A binder for this site has to cover a surface where aliphatic and aromatic side chains lie among charged and polar ones, spread over helices and neighbouring loops. It must shield the greasy groups from water without stranding a charge or crowding the fit. The target is a ParB/RepB/Spo0J family partition protein from Desulfobacula sp., and the binder is a 63-residue minibinder that meets it with two helices. All structures and binding outcomes here are computer predictions, not measurements.

Target sequence: MPLTDHKNHPYSFCRIDIDKIDPSSFQSRRYFDENSLRELGASIAADGLIEPIILRPQKNGRFELIAGERRLRAVREYTDMDDIQAKIVEVDDLKARRISNSENILRQDLSAIESIEATIKIIDVEMGKEPGYLTVGKTPLERVHKILSKLDSIRRSRERGSVVLETENDLSNKYVGQLESIFKNLPKPLKWQSFLLHDLVLLTDIPSKVQKASVKHSLNKAQTKALAQLEQVSDKVFHDVTRKNYIPQTPSWFSII

Starting binder: SLDEEKLKKILAEIEKIYEEFIEWMKSIEDSGNSPETQREETEEFKDKLLDALVKLIKVLDGQ

Computed backbone of the complex, before any changes:
């Protein structure tokens, strides 16, 4: 009997020849640190692959990678293995994209930043079914942020009793129901207002350097916000020393707890 | 749980990074270095401090 996944998708476990695996047609190729891949390859060679990669069948006995790019590259580049443990799922393009992004969201070693980025990709794909959505912005983050920010502005205007323009009502009618459905069906369900106010701010409101450190060290949301506060104090100290206005100050990092 | 030995070590590491930056700034106070070189070295010290601040946060969280 076939095994089932968390959405009751049938799947099978196989070892698949790495030469028969094609890259994802719907994911951008990711950059991976060479030393990190080498370490992963050594771990896989010594202990085996604990979590199989996820593939879907293609024509001519080939497979398309759905999830596990880092593991596949580690095996190809830093092991002598000819095949790899895989979970085979039979899904269309839309479901394959959703599985890939949902798997990223559910990983426990995922930083808050990476989880939010994966959530944005799911929302952006679903919203892309609406005519004109792709013209809202150049990136998934820009499009999702603009739509949610505008809907929040409209909601606040209604709460204040302010006049809401007919064009604003049309925008709300076009997107609110779809967004509520999308967010209800996320791997970690939440309200779109909460996502805007508490999650997206980590990508829009804190420095890129802090975001990168958060990813590098797999920080959660609270830790990332704390790091941003400490970095702001640190930058002031470096600025003051550079200008020869140095007054030694101990940052109040104890106040974080 | 707060590990006081880890905390003491990381605070000393942070203090040392600030001291090294101050000494480096004193050593280049004559006008021999370009503004671009000063910016690059300052960013290296900031990066080093950022990594130490992550360690501090993890110690405070009991990690």
């Amino acid at each position: 009997m076939p095994l089932t996944d968390h959405k009751n998708h049938p799947y099978s476990f196989c070892r698949i020849d790495i030469d028969k695996i094609d890259p994802s047609s719907f994911q951008s190729r990711r950059y991976f640190d060479e030393n990190s891949l080498r370490e992963l390859g050594a771990s896989i060679a010594a202990d085996g692959l604990i979590e199989p990669i996820i593939l879907r069948p293609q024509k001519n006995g080939r497979f398309e990678l759905i999830a596990g790019e880092r593991r596949l590259r580690a095996v190809r580049e830093y092991t002598d293995m000819d095949d790899i443990q895989a979970k085979i799922v039979e899904v269309d393009d839309l479901k394959a994209r959703r599985i890939s992004n949902s798997e990223n969201i559910l990983r426990q070693d995922l930083s808050a930043i990476e989880s939010i980025e994966a959530t944005i990709k799911i929302i952006d794909v679903e919203m892309g079914k609406e005519p004109g959505y792709l013209t809202v912005g150049k990136t998934p983050l820009e499009r999702v942020h603009k739509i949610l920010s505008k809907l929040d502005s409209i909601r606040r205007s209604r709460e204040r009793g302010s006049v809401v323009l007919e064009t604003e009502n049309d925008l709300s009618n076009k997107y609110v129901g779809q967004l509520e459905s999308i967010f209800k069906n996320l791997p970690k369900p939440l309200k779109w207002q909460s996502f805007l106010l508490h999650d997206l701010v980590l990508l829009t409101d804190i420095p890129s350097k802090v975001q990168k450190a958060s990813v590098k060290h797999s920080l959660n949301k609270a830790q990332t916000k704390a790091l941003a506060q400490l970095e702001q104090v640190s930058d002031k100290v470096f600025h003051d020393v550079t200008r020869k206005n140095y007054i030694p100050q101990t940052p109040s990092w104890f106040s974080i707890i | 749980s707060l590990d006081e030995e880890k905390l003491k070590k990381i605070l000393a590491e942070i203090e040392k990074i600030y001291e090294e930056f101050i000494e480096w700034m004193k050593s280049i106070e004559d006008s021999g270095n370009s503004p671009e070189t000063q910016r690059e070295e300052t960013e290296e010290f900031k990066d080093k401090l950022l990594d130490a601040l992550v360690k501090l946060i993890k110690v405070l969280d009991g990690q």

Each variant is made from the current lead, the best design so far, and compared with it. Residues numbered up to 63 are the binder's, and those above 200 are the target's.

The first variant changes L to Y at position 50, in helix 2, where the leucine lies against the target's K209, A213, L227 and E231. Against the starting design, this is predicted to leave a far poorer binder. The model cannot place it reliably on the target. A likely reason is that the space beside A213 and L227 accepts a leucine but not a long, rigid phenol. L50 stays.

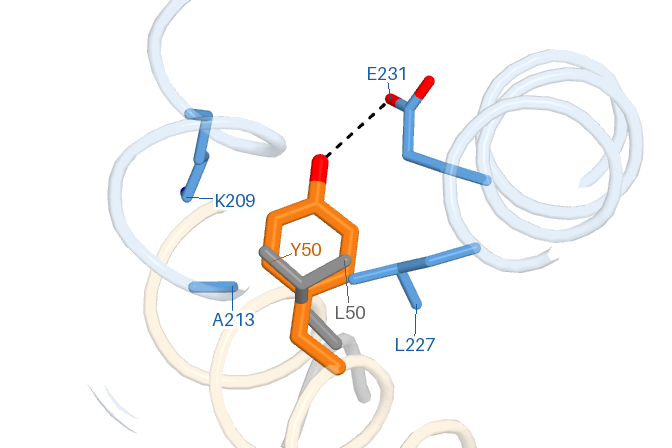
L to Y at position 50, with the old side chain in gray, the new one in orange, and the target's K209, A213, L227 and E231 in blue. In every panel, a dashed line is a polar contact in that particular model; the discussion ignores those that don't recur across predictions.

In helix 1, I22 touches the target's V241 and Y246. After a change of I to F at position 22, the binder is expected to gain affinity over the current lead. The ring keeps V241 and trades Y246 for the loop residues I247 and P248. The binder's K26 also reaches I247, while M25 loses T242. The larger side chain probably bridges the target's helix and loop more fully. This variant becomes the current lead.

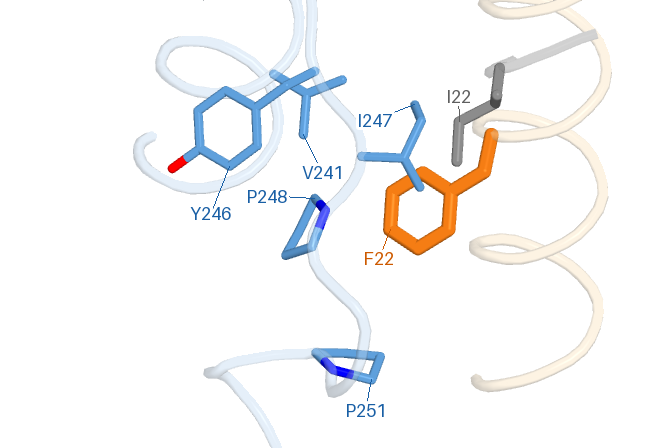
I to F at position 22, with the target's V241, Y246, I247, P248 and P251.

The next variant combines Y to W at position 18, in helix 1, with F to L at position 45, in helix 2. Y18 sits among the target's V237, F238, P251 and W253, and F45 rests on F238. Relative to the current lead, the pair makes a poorer binder in the prediction. W18 keeps the tyrosine's partners except P251, and L45 has no lasting contact. Either an awkward fit of the indole or reduced cover of F238 could be responsible, and neither change is kept.

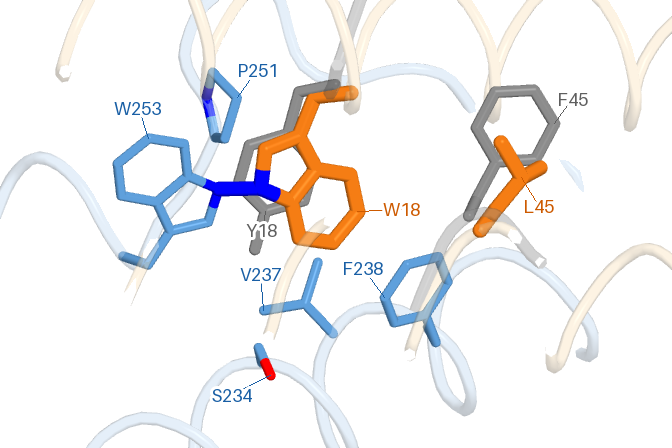
Y to W at position 18 and F to L at position 45, with the target's V237, F238, P251 and W253.

K46, in helix 2, forms a salt bridge with the target's D235 and leans on F238. The binder is modified by K to L at position 46, and its predicted affinity falls sharply. No dependable bound structure emerges. Lysine can offer both a hydrocarbon stem to a ring and a charged tip to a carboxylate, and leucine presumably fails because it supplies only the hydrocarbon. The lysine is retained.

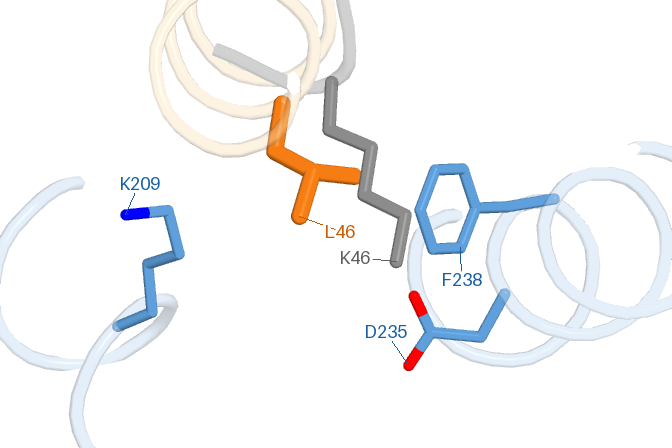
K to L at position 46, with the target's K209, D235 and F238.

Another variant pairs S to E at position 31 with I to V at position 57. S31, in helix 1, has no regular partner, whereas I57, in helix 2, nestles among the target's Q223, A226, L227 and L230. Together the changes weaken computed affinity. E31 finds no partner either, V57 no longer reaches L230, and the binder loses both K26's contact with I247 and K46's salt bridge to D235. The shorter valine is a plausible cause, though the added charge cannot be excluded. Both changes are dropped.

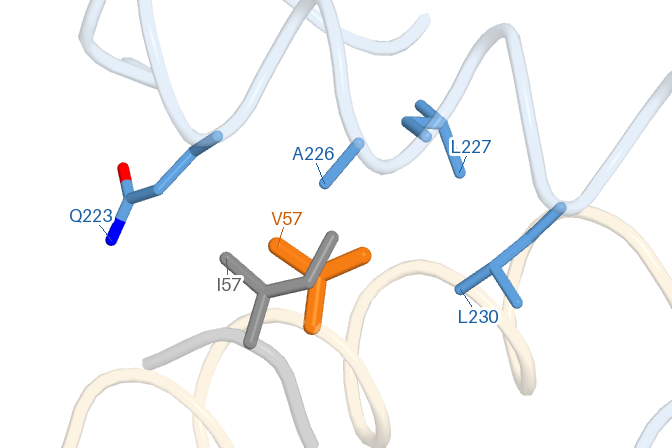
I to V at position 57, with the target's Q223, A226, L227 and L230.

Y to F at position 18 removes the hydroxyl from the ring that meets the target's V237, F238, P251 and W253. With this change, the modelled complex seems more tightly bound. F18 holds V237, F238 and W253 without P251, and the binder's M25 regains T242. A hydroxyl is costly to bury unless it finds a hydrogen bond, so a plain ring of similar size may suit this nonpolar patch better. The current lead now carries F18 and F22.

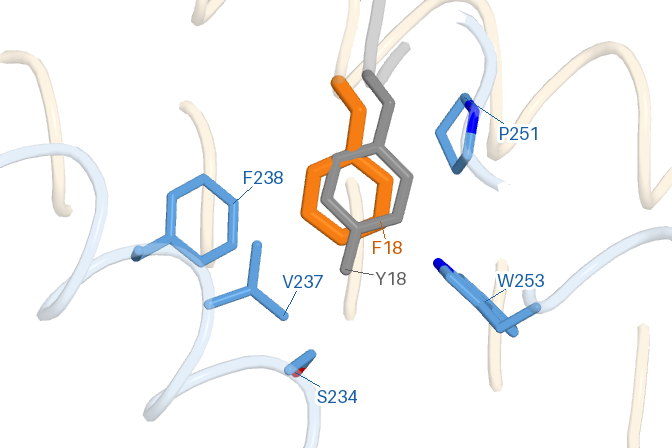
Y to F at position 18, with the target's S234, V237, F238, P251 and W253.

One turn earlier in helix 1, I14 contacts the target's W253. Against the current lead, I to Q at position 14 is predicted to leave a much poorer binder. Its placement on the target becomes uncertain. A polar amide is probably a poor substitute for branched hydrocarbon beside the indole, and the change is discarded.

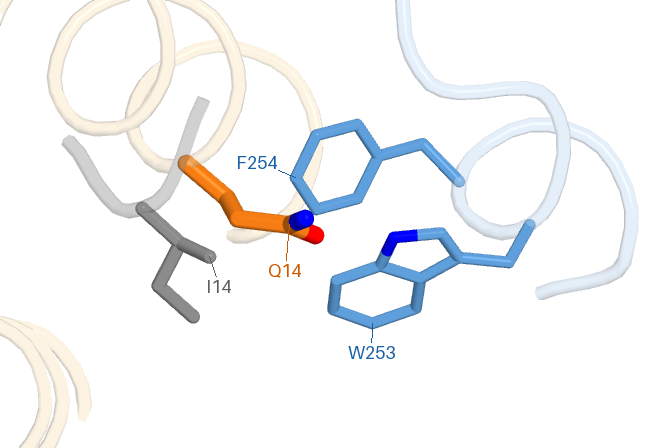
I to Q at position 14, with the variant laid onto the earlier design's pose beside the target's W253 and F254.

F to I at position 18 comes together with I to T at position 57. F18 touches the target's V237, F238 and W253, and I57 touches Q223, A226, L227 and L230. After these changes, the binder is expected to show a large loss in affinity. There is no trustworthy structure to inspect. Both changes shrink a hydrophobic side chain and threonine adds a hydroxyl, so either or both may loosen the fit. The current lead stands.

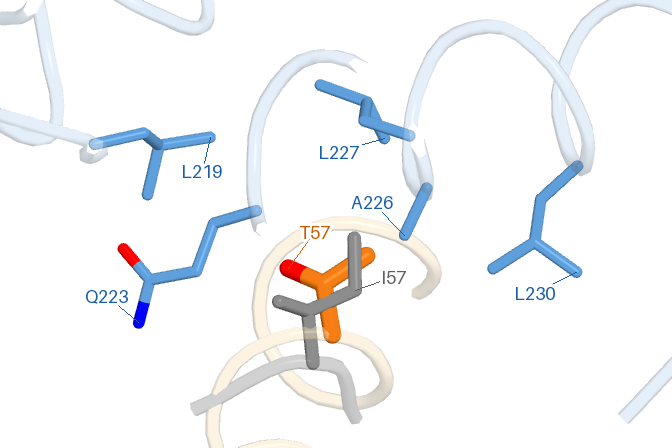
I to T at position 57, with the target's L219, Q223, A226, L227 and L230.

In helix 2, E43 forms a salt bridge with the target's K209, and D61 hydrogen-bonds to Q223. Relative to the current lead, E to H at position 43 with D to S at position 61 makes a poorer predicted binder. S61 still bonds to Q223, now joined by the binder's Q63, but H43 has no stable partner. D47 also loses its salt bridge to K209, and L11 parts from F254. Lost charge pairing at K209 seems the likelier cause, although the changes are not tested separately. Neither is carried forward.

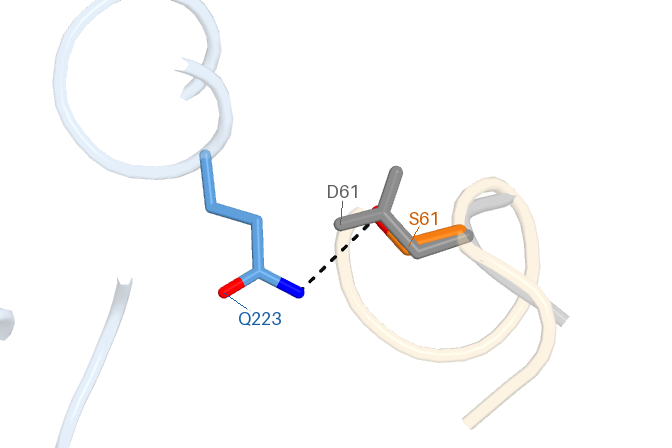
D to S at position 61, with the old binder laid onto the new pose beside the target's Q223.

The next variant returns to I14, the neighbour of the target's W253. The binder is modified through I to Y at position 14, and its computed affinity drops steeply. The model settles on no convincing arrangement of the chains. Glutamine and tyrosine are both longer and more polar than isoleucine, which suggests that this position suits a compact, nonpolar side chain. I14 remains.

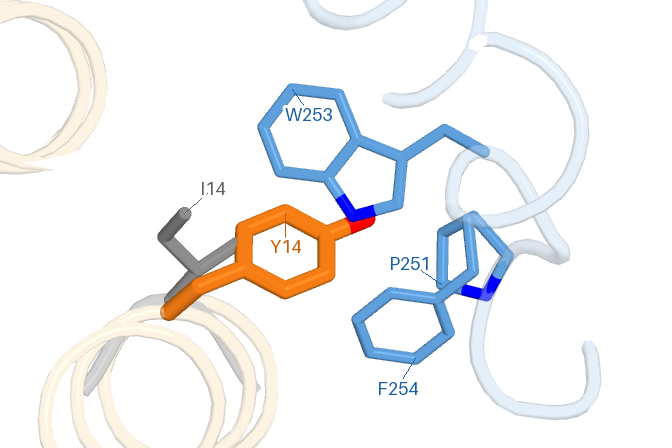
I to Y at position 14, with the target's P251, W253 and F254.

F to A at position 21 replaces a helix 1 ring that lies against the target's F238 and V241. This change greatly weakens predicted affinity. The bound geometry is too uncertain to read, but a methyl group would presumably leave a gap where the ring covered nonpolar surface. The phenylalanine is kept.

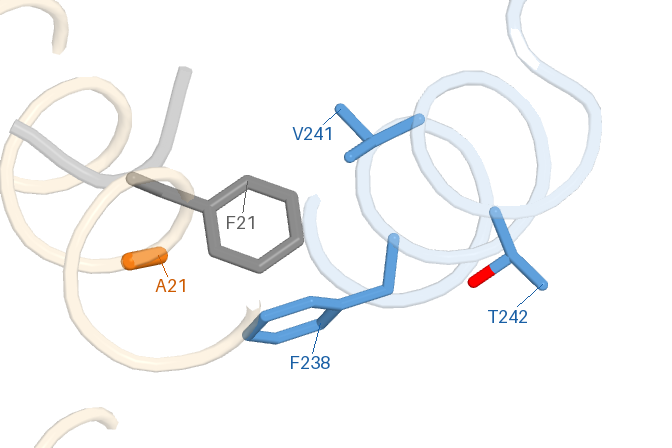
F to A at position 21, with the target's F238, V241 and T242.

E29, in helix 1, pairs with the target's K244 in the starting design but has no persistent contact in the current lead. With E to D at position 29, the modelled complex seems far more loosely bound. D29 has no persistent contact either, and the binder's M25 even gains V241, so the contacts do not explain the result. Aspartate's lower tendency to form helices may contribute. The change is set aside.

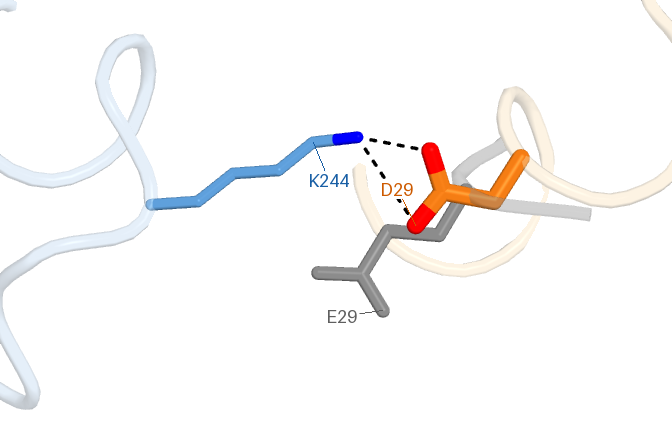
E to D at position 29, with the target's K244.

I to H at position 57 puts an imidazole where isoleucine meets the target's Q223, A226, L227 and L230. Against the current lead, it is predicted to leave a far weaker binder, which the model cannot dock with any assurance. Valine, threonine and histidine now all appear here in losing variants, though only histidine is tested alone. Isoleucine probably offers the size and nonpolar character this recess needs, and it stays.

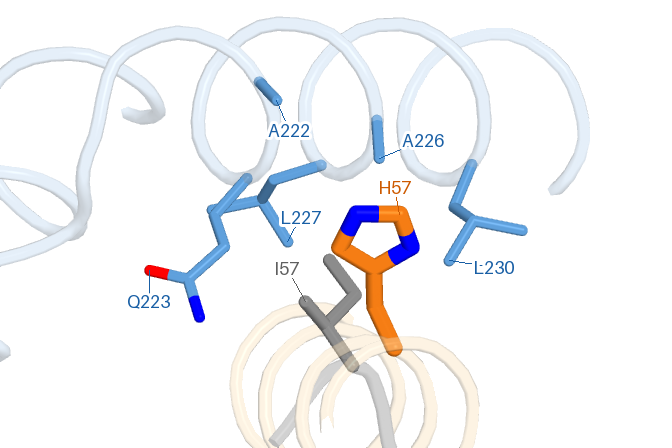
I to H at position 57, with the variant laid onto the earlier design's pose among the target's A222, Q223, A226, L227 and L230.

E15, in helix 1, only grazes the target's F254. After E to A at position 15, the binder is expected to lose a great deal of affinity. A15 makes no lasting contact, L11 loses F254, and both I14 and F18 lose W253. This stretch of helix appears to slip from the target's aromatic residues, though why the glutamate should prevent that is unclear. The current lead is unchanged.

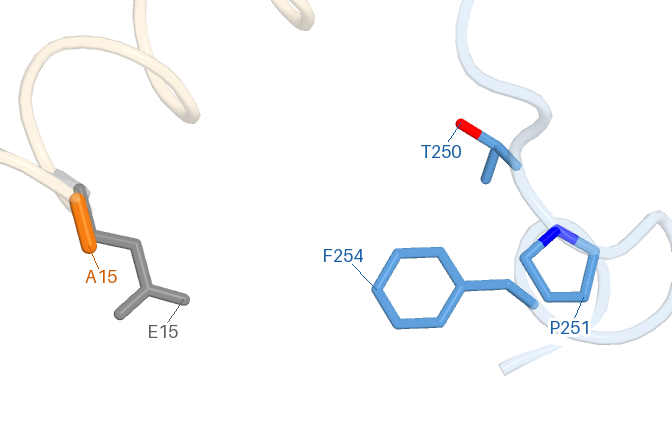
E to A at position 15, with the target's T250, P251 and F254.

F to I at position 22 is combined with D to N at position 61. F22 spans the target's V241, I247 and P248, while D61 hydrogen-bonds to Q223. Relative to the current lead, the pair is predicted to make a much poorer binder. I22 keeps V241 and P248 but misses I247, and N61 merely brushes Q223. Undoing the earlier gain at position 22 probably matters, and the lost hydrogen bond may add to the cost. Neither change is adopted.

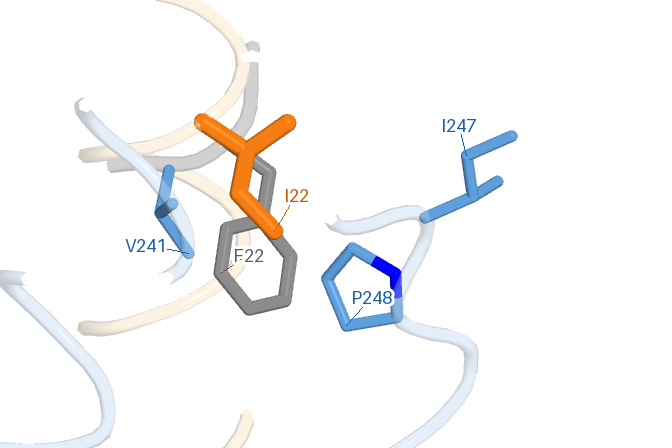
F to I at position 22, with the target's V241, I247 and P248.

In helix 2, L53 touches the target's L230, and K58 hydrogen-bonds to the backbone of H217. The binder is modified by L to F at position 53 and K to L at position 58, and its predicted affinity rises. F53 keeps L230 and adds S234 and W253, while L58 gives up the hydrogen bond and just skims L219 and Q223. Elsewhere, M25 gains V241 and I14 loses W253. The ring's wider reach is a plausible explanation, but no variant isolates it. Both changes enter the current lead.

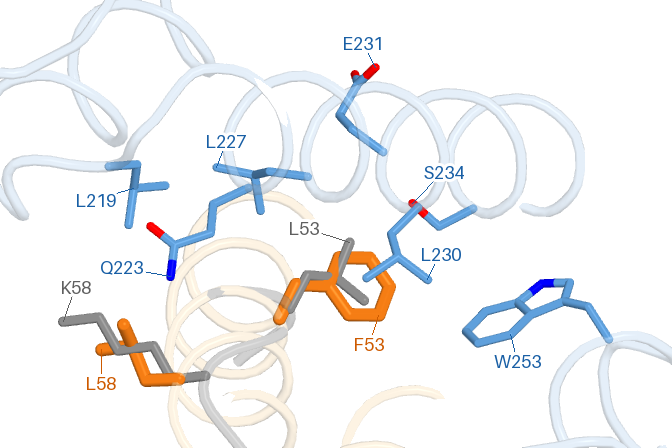
L to F at position 53 and K to L at position 58, with the target's L219, Q223, L230, S234 and W253.

This variant is the best design overall and is predicted to bind far better than the start. It carries Y to F at position 18, I to F at position 22, L to F at position 53 and K to L at position 58.

Final binder: SLDEEKLKKILAEIEKIFEEFFEWMKSIEDSGNSPETQREETEEFKDKLLDAFVKLILVLDGQ

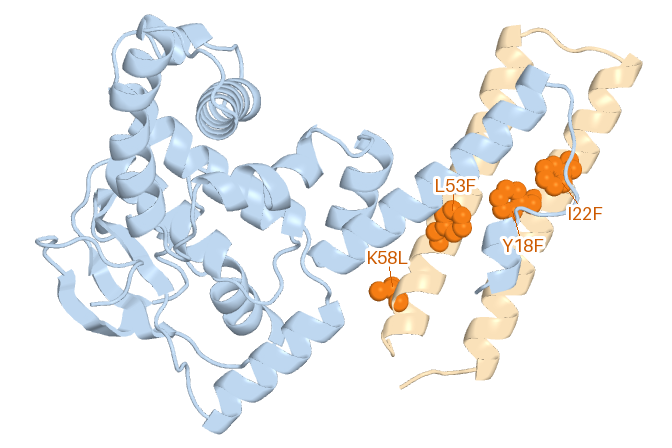
The whole final complex, with the target in pale blue, the binder in pale orange, and side chains that differ from the start as orange spheres.

For this target, the predictions favor a closely fitted hydrophobic face built from both binder helices. On helix 1, that means phenylalanines at positions 18, 21 and 22, which together cover the target's V237, F238, V241, I247, P248 and W253. On helix 2, it means aliphatic side chains at L50 and I57, on either side of the target's L227. A phenylalanine at position 53 reaching L230 and W253 is also favored, at least alongside L58.

Around that core, the favored designs keep K46 for the target's D235, E43 and D47 for K209, and D61 for Q223, with the most direct evidence for K46. They also keep I14, E15 and E29, whose replacements cost far more than their sparse contacts would suggest. The predictions argue against trimming the core rings, putting tyrosine at position 14 or 50, placing polar side chains at position 14 or 57, and removing the charge at position 46.